Substitutions in a nanobody against a bacterial MaoC-like domain-containing protein

The target is a bacterial MaoC-like domain-containing protein.

Target sequence: MSKTVVAPNISSLPDLVGTALGPSSWLTVSQSRIDDFARATGDDQWIHVDVERAKRESPFGQTIAHGYLTVSLASTLLPEIFRVEECSHVINYGVEKVRLKEPVYADSRMRLTGEISSVRKVSGGAARIVISLACEVEGARRAVCTAKGIYIYFP

Starting nanobody, numbered sequentially along the chain: QVQLAESGGGLVQAGGSLRLSCAASGRGSNFNVRGWFRQAPGKERDFVAGILWESGRTYYADSVKGRFTITRDNYKNTLYLQMDSLKPEDTAVYYCKGMNLDLATSRLWEVWGQGTLVTVSS

Computed backbone of the complex, before any changes:
């Protein structure tokens, strides 16, 4: 499914509260991607990067992605499920209520779903929008991660 | 003061079954991830099976898939391994592991049991 919810402009955003978003396309959470994130953050704990040790000592029999890598990948996938056409730029203002429910194994496929939770007008014709986000992994029964993304759209 | 006590090991003929138990007790014994591992003579310790305690999601090494079943009893704070269709290659000391894994920070704390010997005769 490649359906993107598209708002024509900022003033139409309040009408979209409650709108379901996604799913996005699948994204592979490769070991190479995990290794890059470990290098970038300095979080190189063996359970993420030591493939051979994980086969022997991980209670999953394999490496897992960092929980925050999962959250971070949502920003890559969000444009696939929601856009605003008449908009100069968007600020990723913050994230709240992050819940990391299950590990994400190396080479899992992940996708994003969401729902527009609230819209609030701010100065200058901009709007602050809260999107409830869920990261889904192929084969998992429930979202592996949920969060509330906070975005500001400027005219 | 956290303790993991394995039981149920012993001698069994090839094709037979055993059930291992691992009772967790003491302060801090509410591990959110648990698993079974084994070490055959002269070999490194290997993963056998794991379980996410809250969700019940399970994981198995390829060598035991379809033959072994990991389960839990939350009330008894006890992990089980049902081992069916046992082979001589399954001979090893089996270890229970409890782990607290913080998915956000990757900090982990783990405790190993003392092990229980399983011998599978041909």
């Amino acid at each position: 499914m490649s359906k993107t919810v598209v708002a024509p402009n900022i003033s139409s955003l309040p009408d979209l509260v409650g709108t379901a978003l996604g799913p996005s396309s699948w994204l592979t959470v490769s070991q190479s991607r995990i290794d890059d994130f470990a290098r970038a953050t300095g979080d190189d704990q063996w359970i993420h990067v030591d493939v051979e040790r994980a086969k022997r000592e991980s209670p999953f029999g394999q490496t897992i992605a960092h929980g925050y890598l999962t959250v971070s990948l949502a920003s890559t996938l969000l444009p696939e499920i929601f856009r605003v056409e008449e908009c100069s730029h968007v600020i990723n203002y913050g994230v709240e209520k992050v819940r990391l429910k299950e590990p994400v194994y190396a080479d899992s496929r992940m996708r994003l779903t969401g729902e527009i939770s609230s819209v609030r007008k701010v100065s200058g014709g901009a709007a602050r929008i809260v999107i409830s986000l869920a990261c889904e992994v192929e084969g998992a029964r429930r979202a592996v991660c949920t969060a509330k993304g906070i975005y500001i759209y400027f005219p | 003061q956290v303790q993991l006590a394995e039981s149920g090991g012993g001698l069994v003929q090839a094709g037979g079954s055993l059930r291992l138990s691992c009772a967790a007790s003491g302060r801090g014994s509410n591990f959110n991830v648990r698993g079974w591992f084994r070490q055959a003579p002269g070999k490194e310790r290997d993963f056998v099976a794991g379980i996410l305690w809250e969700s019940g999601r399970t994981y198995y090494a390829d060598s035991v898939k379809g033959r072994f079943t990991i389960t839990r009893d939350n009330y008894k704070n006890t992990l089980y391994l049902q081992m069916d269709s046992l082979k001589p290659e399954d001979t090893a000391v089996y270890y229970c592991k409890g782990m607290n894994l913080d998915l956000a920070t990757s900090r982990l704390w783990e405790v190993w049991g003392q092990g229980t010997l399983v011998t599978v005769s041909s």

All structures and effects on binding here are computed, and none has been tested by experiment.

Q: In the first trial, would a variant with Y59T, K97Y and L101M outcompete the starting nanobody for the target?

A: Yes, it is predicted to. In CDR2, Y59 hydrogen-bonds to target Y105, whereas the shorter threonine rests against that ring and bonds to the backbone of target F60. In CDR3, Y97 trades lysine's bond to the backbone of target E57 for contact with target P59, and M101 reaches target I64 as well as F60. The credit cannot be divided, and all three are carried forward.

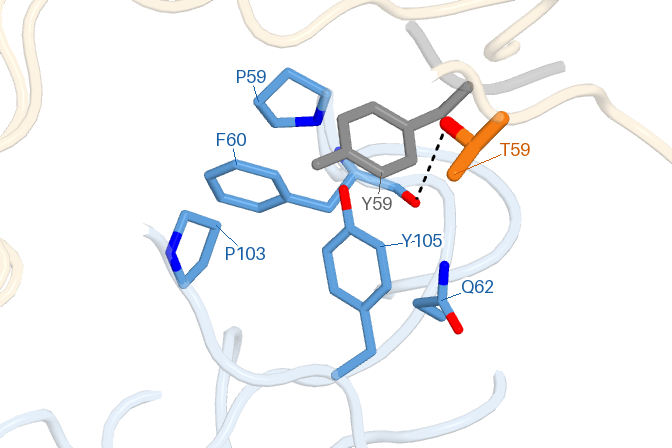
Y59T, with the old side chain gray, the new one orange, and target residues including F60 and Y105 blue. These views use one predicted model apiece and draw its polar contacts as dashes; the text follows the consensus of the predictions, so the two can differ.

Q: With L52W and A104W, does binding match, exceed or fall short of the best design so far?

A: Predicted binding exceeds it. In CDR3, A104 touches only target Y68, while tryptophan also reaches V71, V98 and L100, plausibly burying a hydrophobic patch. In CDR2, W52 keeps leucine's contacts and adds a hydrogen bond to the backbone of target K101. Either could be responsible, and both are kept.

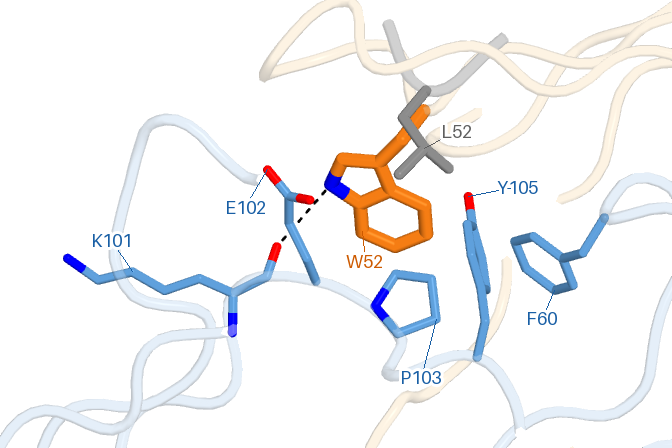
L52W beside target F60, K101, E102 and P103.

Q: Are W52N and S106N together positive, negative or null for affinity?

A: Negative, by prediction. Tryptophan spans target F60 and K101 to P103, but the small, polar N52 touches only E102. In CDR3, N106 preserves serine's hydrogen bond to target H48 and adds contact with I47. Lost coverage at binder position 52 may contribute, though it is not tested alone. Neither is kept.

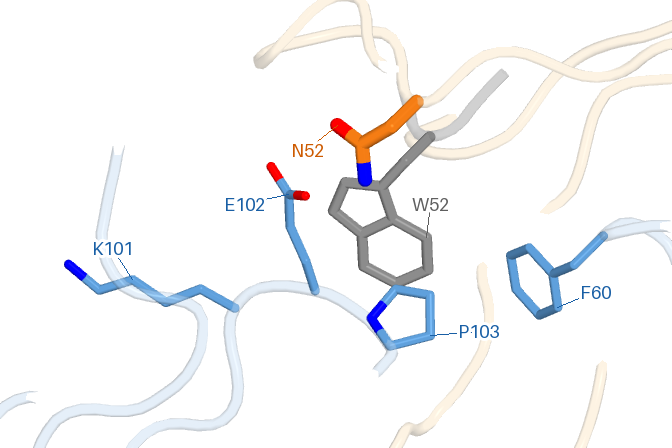
W52N beside target F60, K101, E102 and P103.

Q: Do L103D and S106A favor binding or disfavor it?

A: They strongly disfavor it in the model. Binder L103 lies along the target loop from L100 to P103, where aspartate finds no lasting contact, perhaps because its charge sits poorly near target E102. A106 lacks the hydroxyl that bonds to target H48, and binder W104 also loses target Y68 and V71. Both substitutions are dropped.

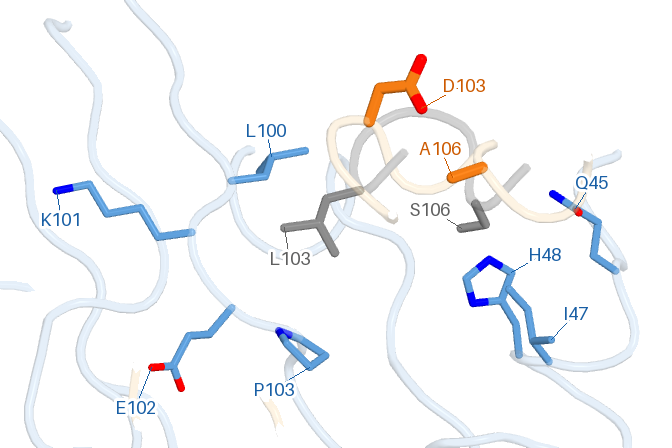
L103D and S106A with target H48 and L100 to P103.

Q: Are W52L and L108G expected to enhance affinity or reduce it?

A: They are expected to enhance it. L52 gives up target K101 but still covers F60, E102 and P103. Binder L108 only grazes target I47, and glycine has no stable contact, yet the neighboring binder R107 now hydrogen-bonds to target Q45. Glycine may let CDR3 settle differently, although the pair is not separated. Both are carried forward.

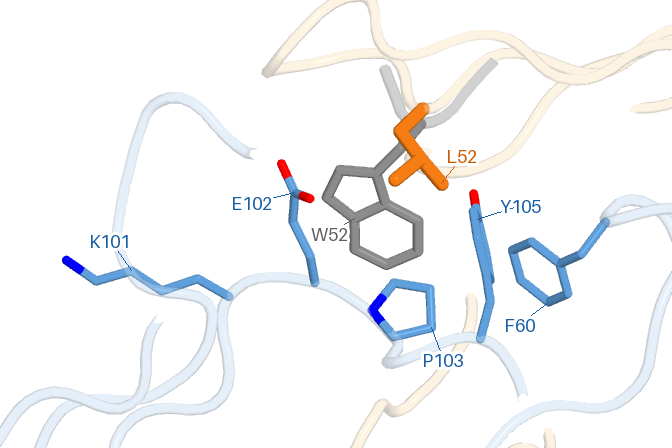
W52L beside target F60, K101, E102 and P103.

Q: Would the S55Y and T59V variant outcompete the best design so far?

A: No, it is predicted to lose by a wide margin. Both CDR2 substitutions remove a hydrogen bond. Y55 touches target K101, E102 and R142 but loses serine's bond to E102. V59 still meets target Y105 but has no hydroxyl for the F60 backbone. The added contact apparently cannot cover the losses, and neither is kept.

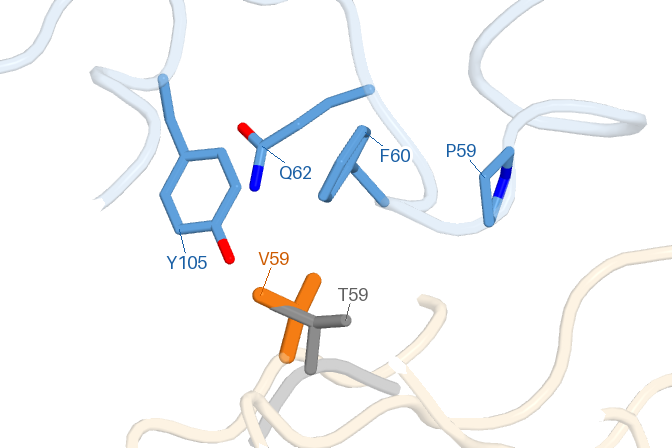
T59V near target F60 and Y105.

Q: With R57F and Y97K, does binding match, exceed or fall short of the best design so far?

A: Computed binding falls far short. In CDR2, F57 touches target E102 and P103 but cannot replace arginine's salt bridge to E102. K97 leaves target P59 for the backbone of E57. The nanobody also shifts, and its framework F47 loses a backbone hydrogen bond to target R56, so the damage may extend beyond the two sites. Both are discarded.

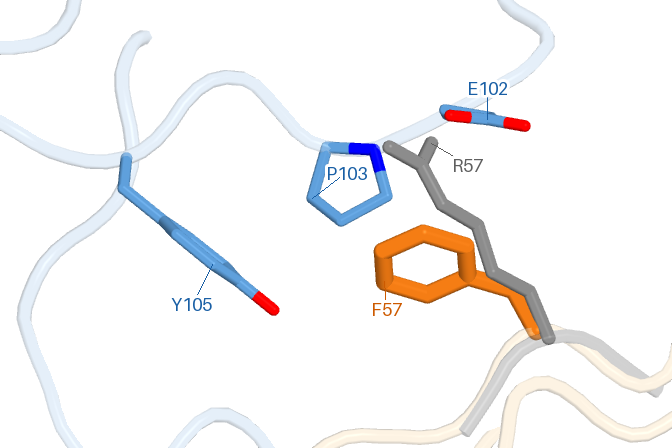
R57F near target E102, P103 and Y105, with the old binder laid onto the new pose.

Q: How do G50L and S55T rate for affinity: positive, negative or null?

A: Strongly negative, by prediction. Binder G50 only brushes target P59, while leucine meets F60. T55 keeps the hydrogen bond to target E102. Nearby, however, binder T59 loses its bond to the backbone of target F60, and binder V33 loses target P59. The leucine may be crowding its neighbors. Neither is kept.

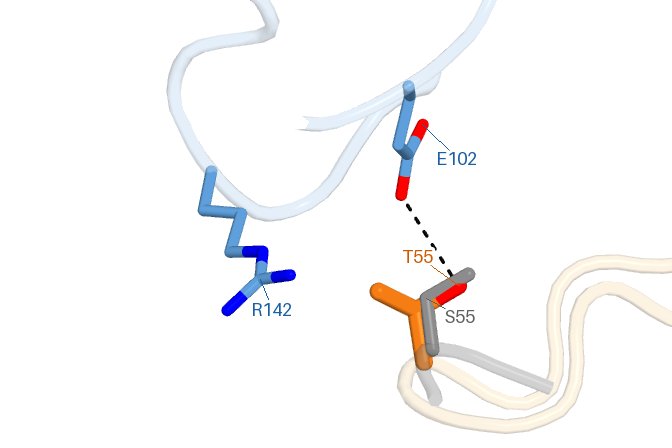
S55T near target E102 and R142.

Q: Do V33I, G50N and T105G favor binding or disfavor it?

A: They are predicted to disfavor it. In CDR1, I33 keeps target F60 but loses P59. G105 loses the backbone hydrogen bond that threonine makes to target Q45. N50 gains bonds to the backbone of target P59 and F60, but binder F47 and L52 lose those residues, respectively. The new bonds seem not to repay the disturbed fit, and all three are dropped.

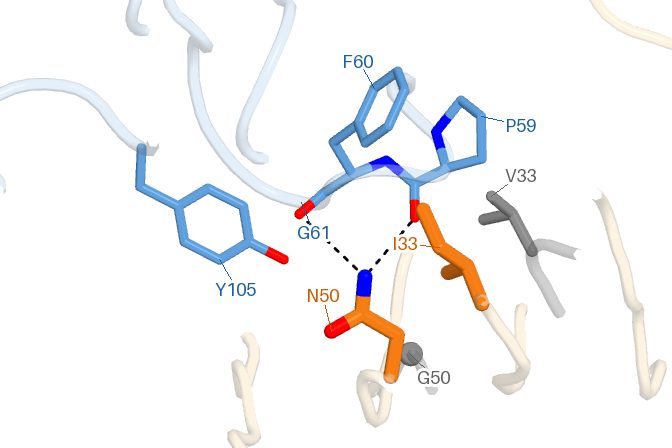
V33I and G50N beside target P59, F60 and G61.

Q: Are S55K, T59N and Y97A expected to enhance affinity or reduce it?

A: They are expected to reduce it greatly. They replace the hydroxyl side chains that bond to target E102 and F60, and the ring that lies against target P59. The variant cannot be placed reliably on the target, so there are no new contacts to explain the result. None is kept.

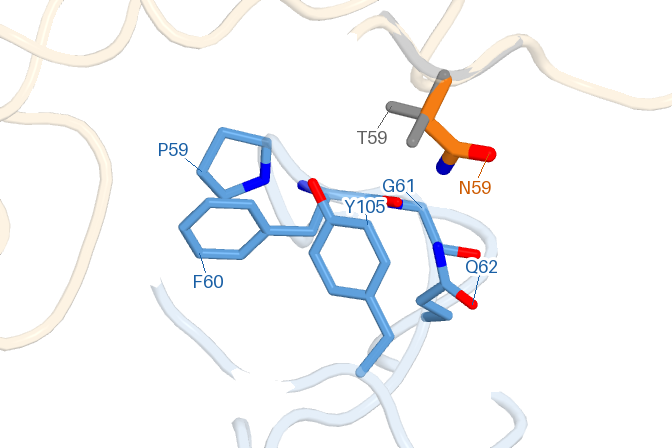
T59N near target F60 and Y105, with the variant laid onto the earlier design's pose.

Q: Would the L103H and W104I variant outcompete the best design so far?

A: No, it is predicted to lose. The more polar H103 holds target L100 to E102 but lets go of P103. I104 keeps target Y68 and L100 but misses V71 and V98, which suggests that this patch rewards size as well as hydrophobicity. Both are discarded.

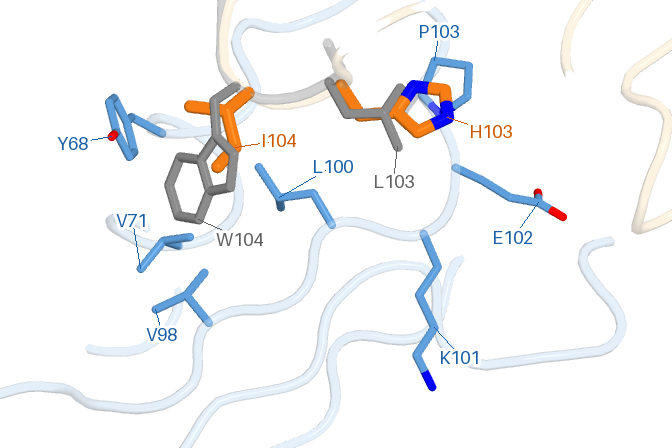
L103H and W104I with target Y68, V71, V98, L100 and P103.

Q: With Y97K and W104A, does binding match, exceed or fall short of the best design so far?

A: Modeled binding falls short. K97 again exchanges target P59 for a bond to the E57 backbone, and A104 retains only target Y68. Binder R107 also loses its bond to target Q45. Removing two aromatic side chains probably uncovers nonpolar surface, and neither substitution is kept.

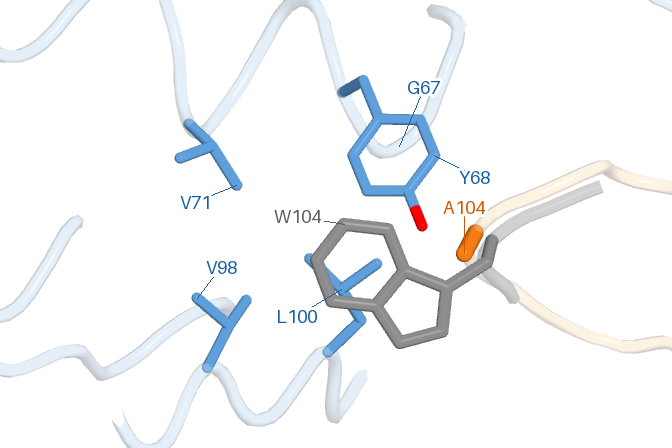
W104A beside target Y68, V71, V98 and L100.

Q: Are T59Y and W104A positive, negative or null for affinity?

A: Negative, the prediction says. Y59 touches target F60 and bonds to Y105, but gives up threonine's bond to the F60 backbone. A104 again leaves target V71, V98 and L100. This loss, shared with the previous trial, points toward the value of tryptophan without isolating it. Both are dropped.

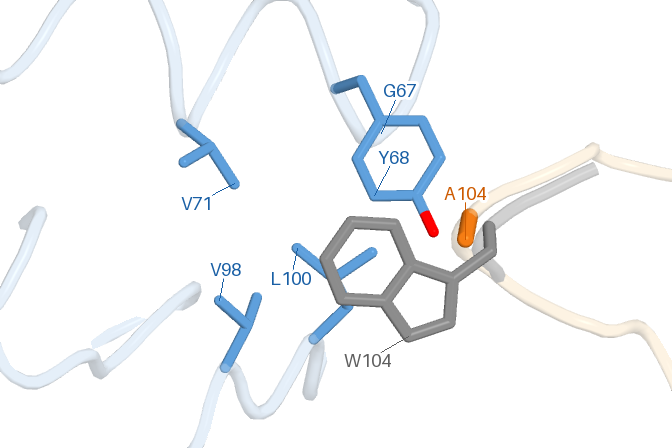
W104A with target G67, Y68, V71, V98 and L100.

Q: Do L52N and M101F favor binding or disfavor it?

A: Neither, it seems: predicted binding is about the same. N52 loses target F60 and only skims E102 and P103. F101 keeps methionine's contact with target F60 and adds the nonpolar I47 and I64. A loss and a gain may cancel, or both may matter little. The best design so far stands.

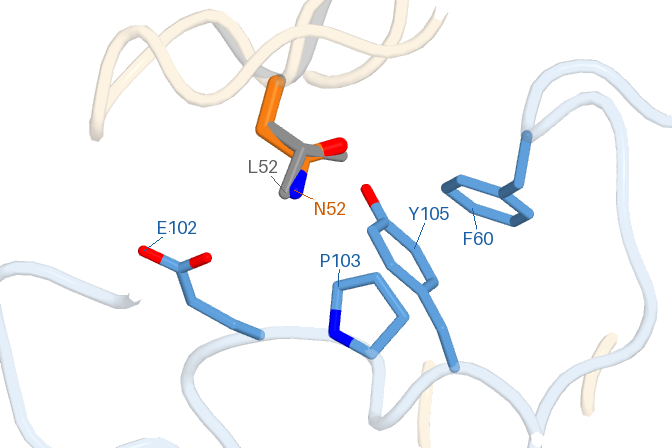
L52N near target F60, E102 and P103.

Q: Are S55T and L103I expected to enhance affinity or reduce it?

A: They are expected to reduce it. T55 still bonds to target E102, and I103 loses only K101 from leucine's stretch of the target loop. Both new side chains branch close to the backbone, which might hinder their fit, but the contacts explain little here. Neither is kept.

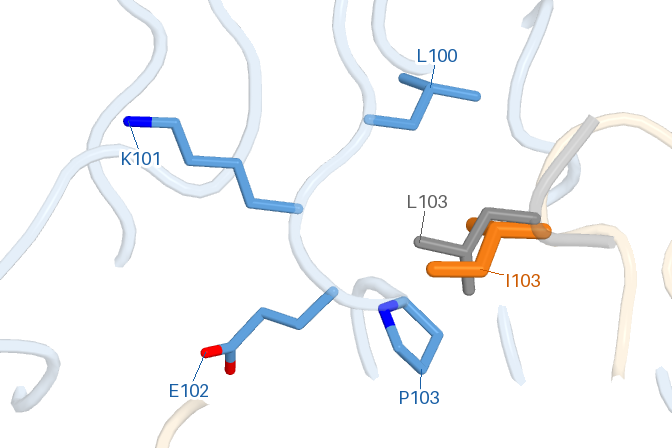
L103I along target L100, K101, E102 and P103.

Q: Would a variant with Y97K, M101L and W104A outcompete the best design so far?

A: No, it is predicted to lose. All three restore starting residues. K97 makes only glancing contact with target E57 and P59, and A104 again reaches only target Y68. L101 meets target F60 as methionine does, so the two lost aromatic side chains are the likelier cause. None is kept.

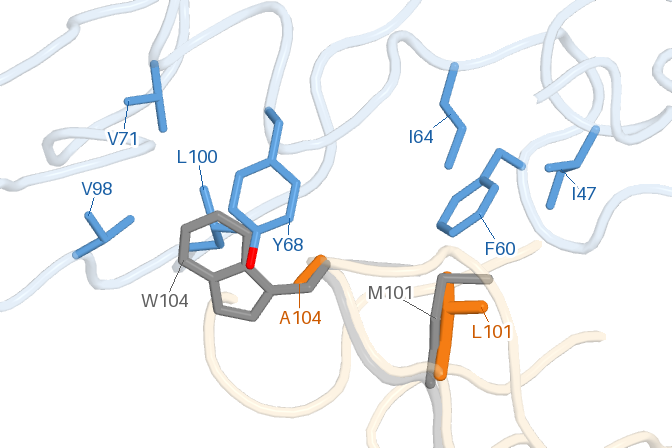
W104A and M101L with target F60, I64, Y68, V71, V98 and L100.

The best design overall comes from the fifth trial. It carries Y59T, K97Y, L101M, A104W and L108G, has a confidently modeled interface, and is predicted to bind far better than the start.

Final sequence: QVQLAESGGGLVQAGGSLRLSCAASGRGSNFNVRGWFRQAPGKERDFVAGILWESGRTTYADSVKGRFTITRDNYKNTLYLQMDSLKPEDTAVYYCYGMNMDLWTSRGWEVWGQGTLVTVSS

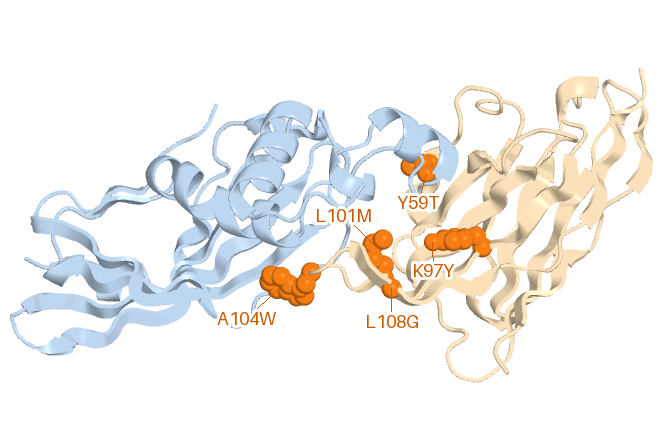
The final complex, with the target pale blue, the binder pale orange, and side chains that differ from the start as orange spheres.

What, then, does this target want? The predictions favor nonpolar cover for target P59 and F60, supplied by binder V33, F37, F47, L52, an aromatic Y97 and M101. They favor a large aromatic at binder position 104 against target Y68, V71, V98 and L100, and leucine at binder position 103 along the target loop from L100 to P103.

Around these, they favor well-placed polar groups: binder S55 and R57 for target E102, binder T59 for the backbone of target F60, binder S106 for target H48, and binder T105 and R107 for target Q45, with glycine next door at 108. Binder D46 and E54 add salt bridges to target R56 and R142.

Because substitutions come in groups, each preference is an inference. With that limit, the predictions argue against bulk at binder position 50, replacing the small hydroxyl side chains at 55 and 59, removing the charge at 57, lysine or alanine at 97, a polar residue at 103, and a smaller side chain at 104.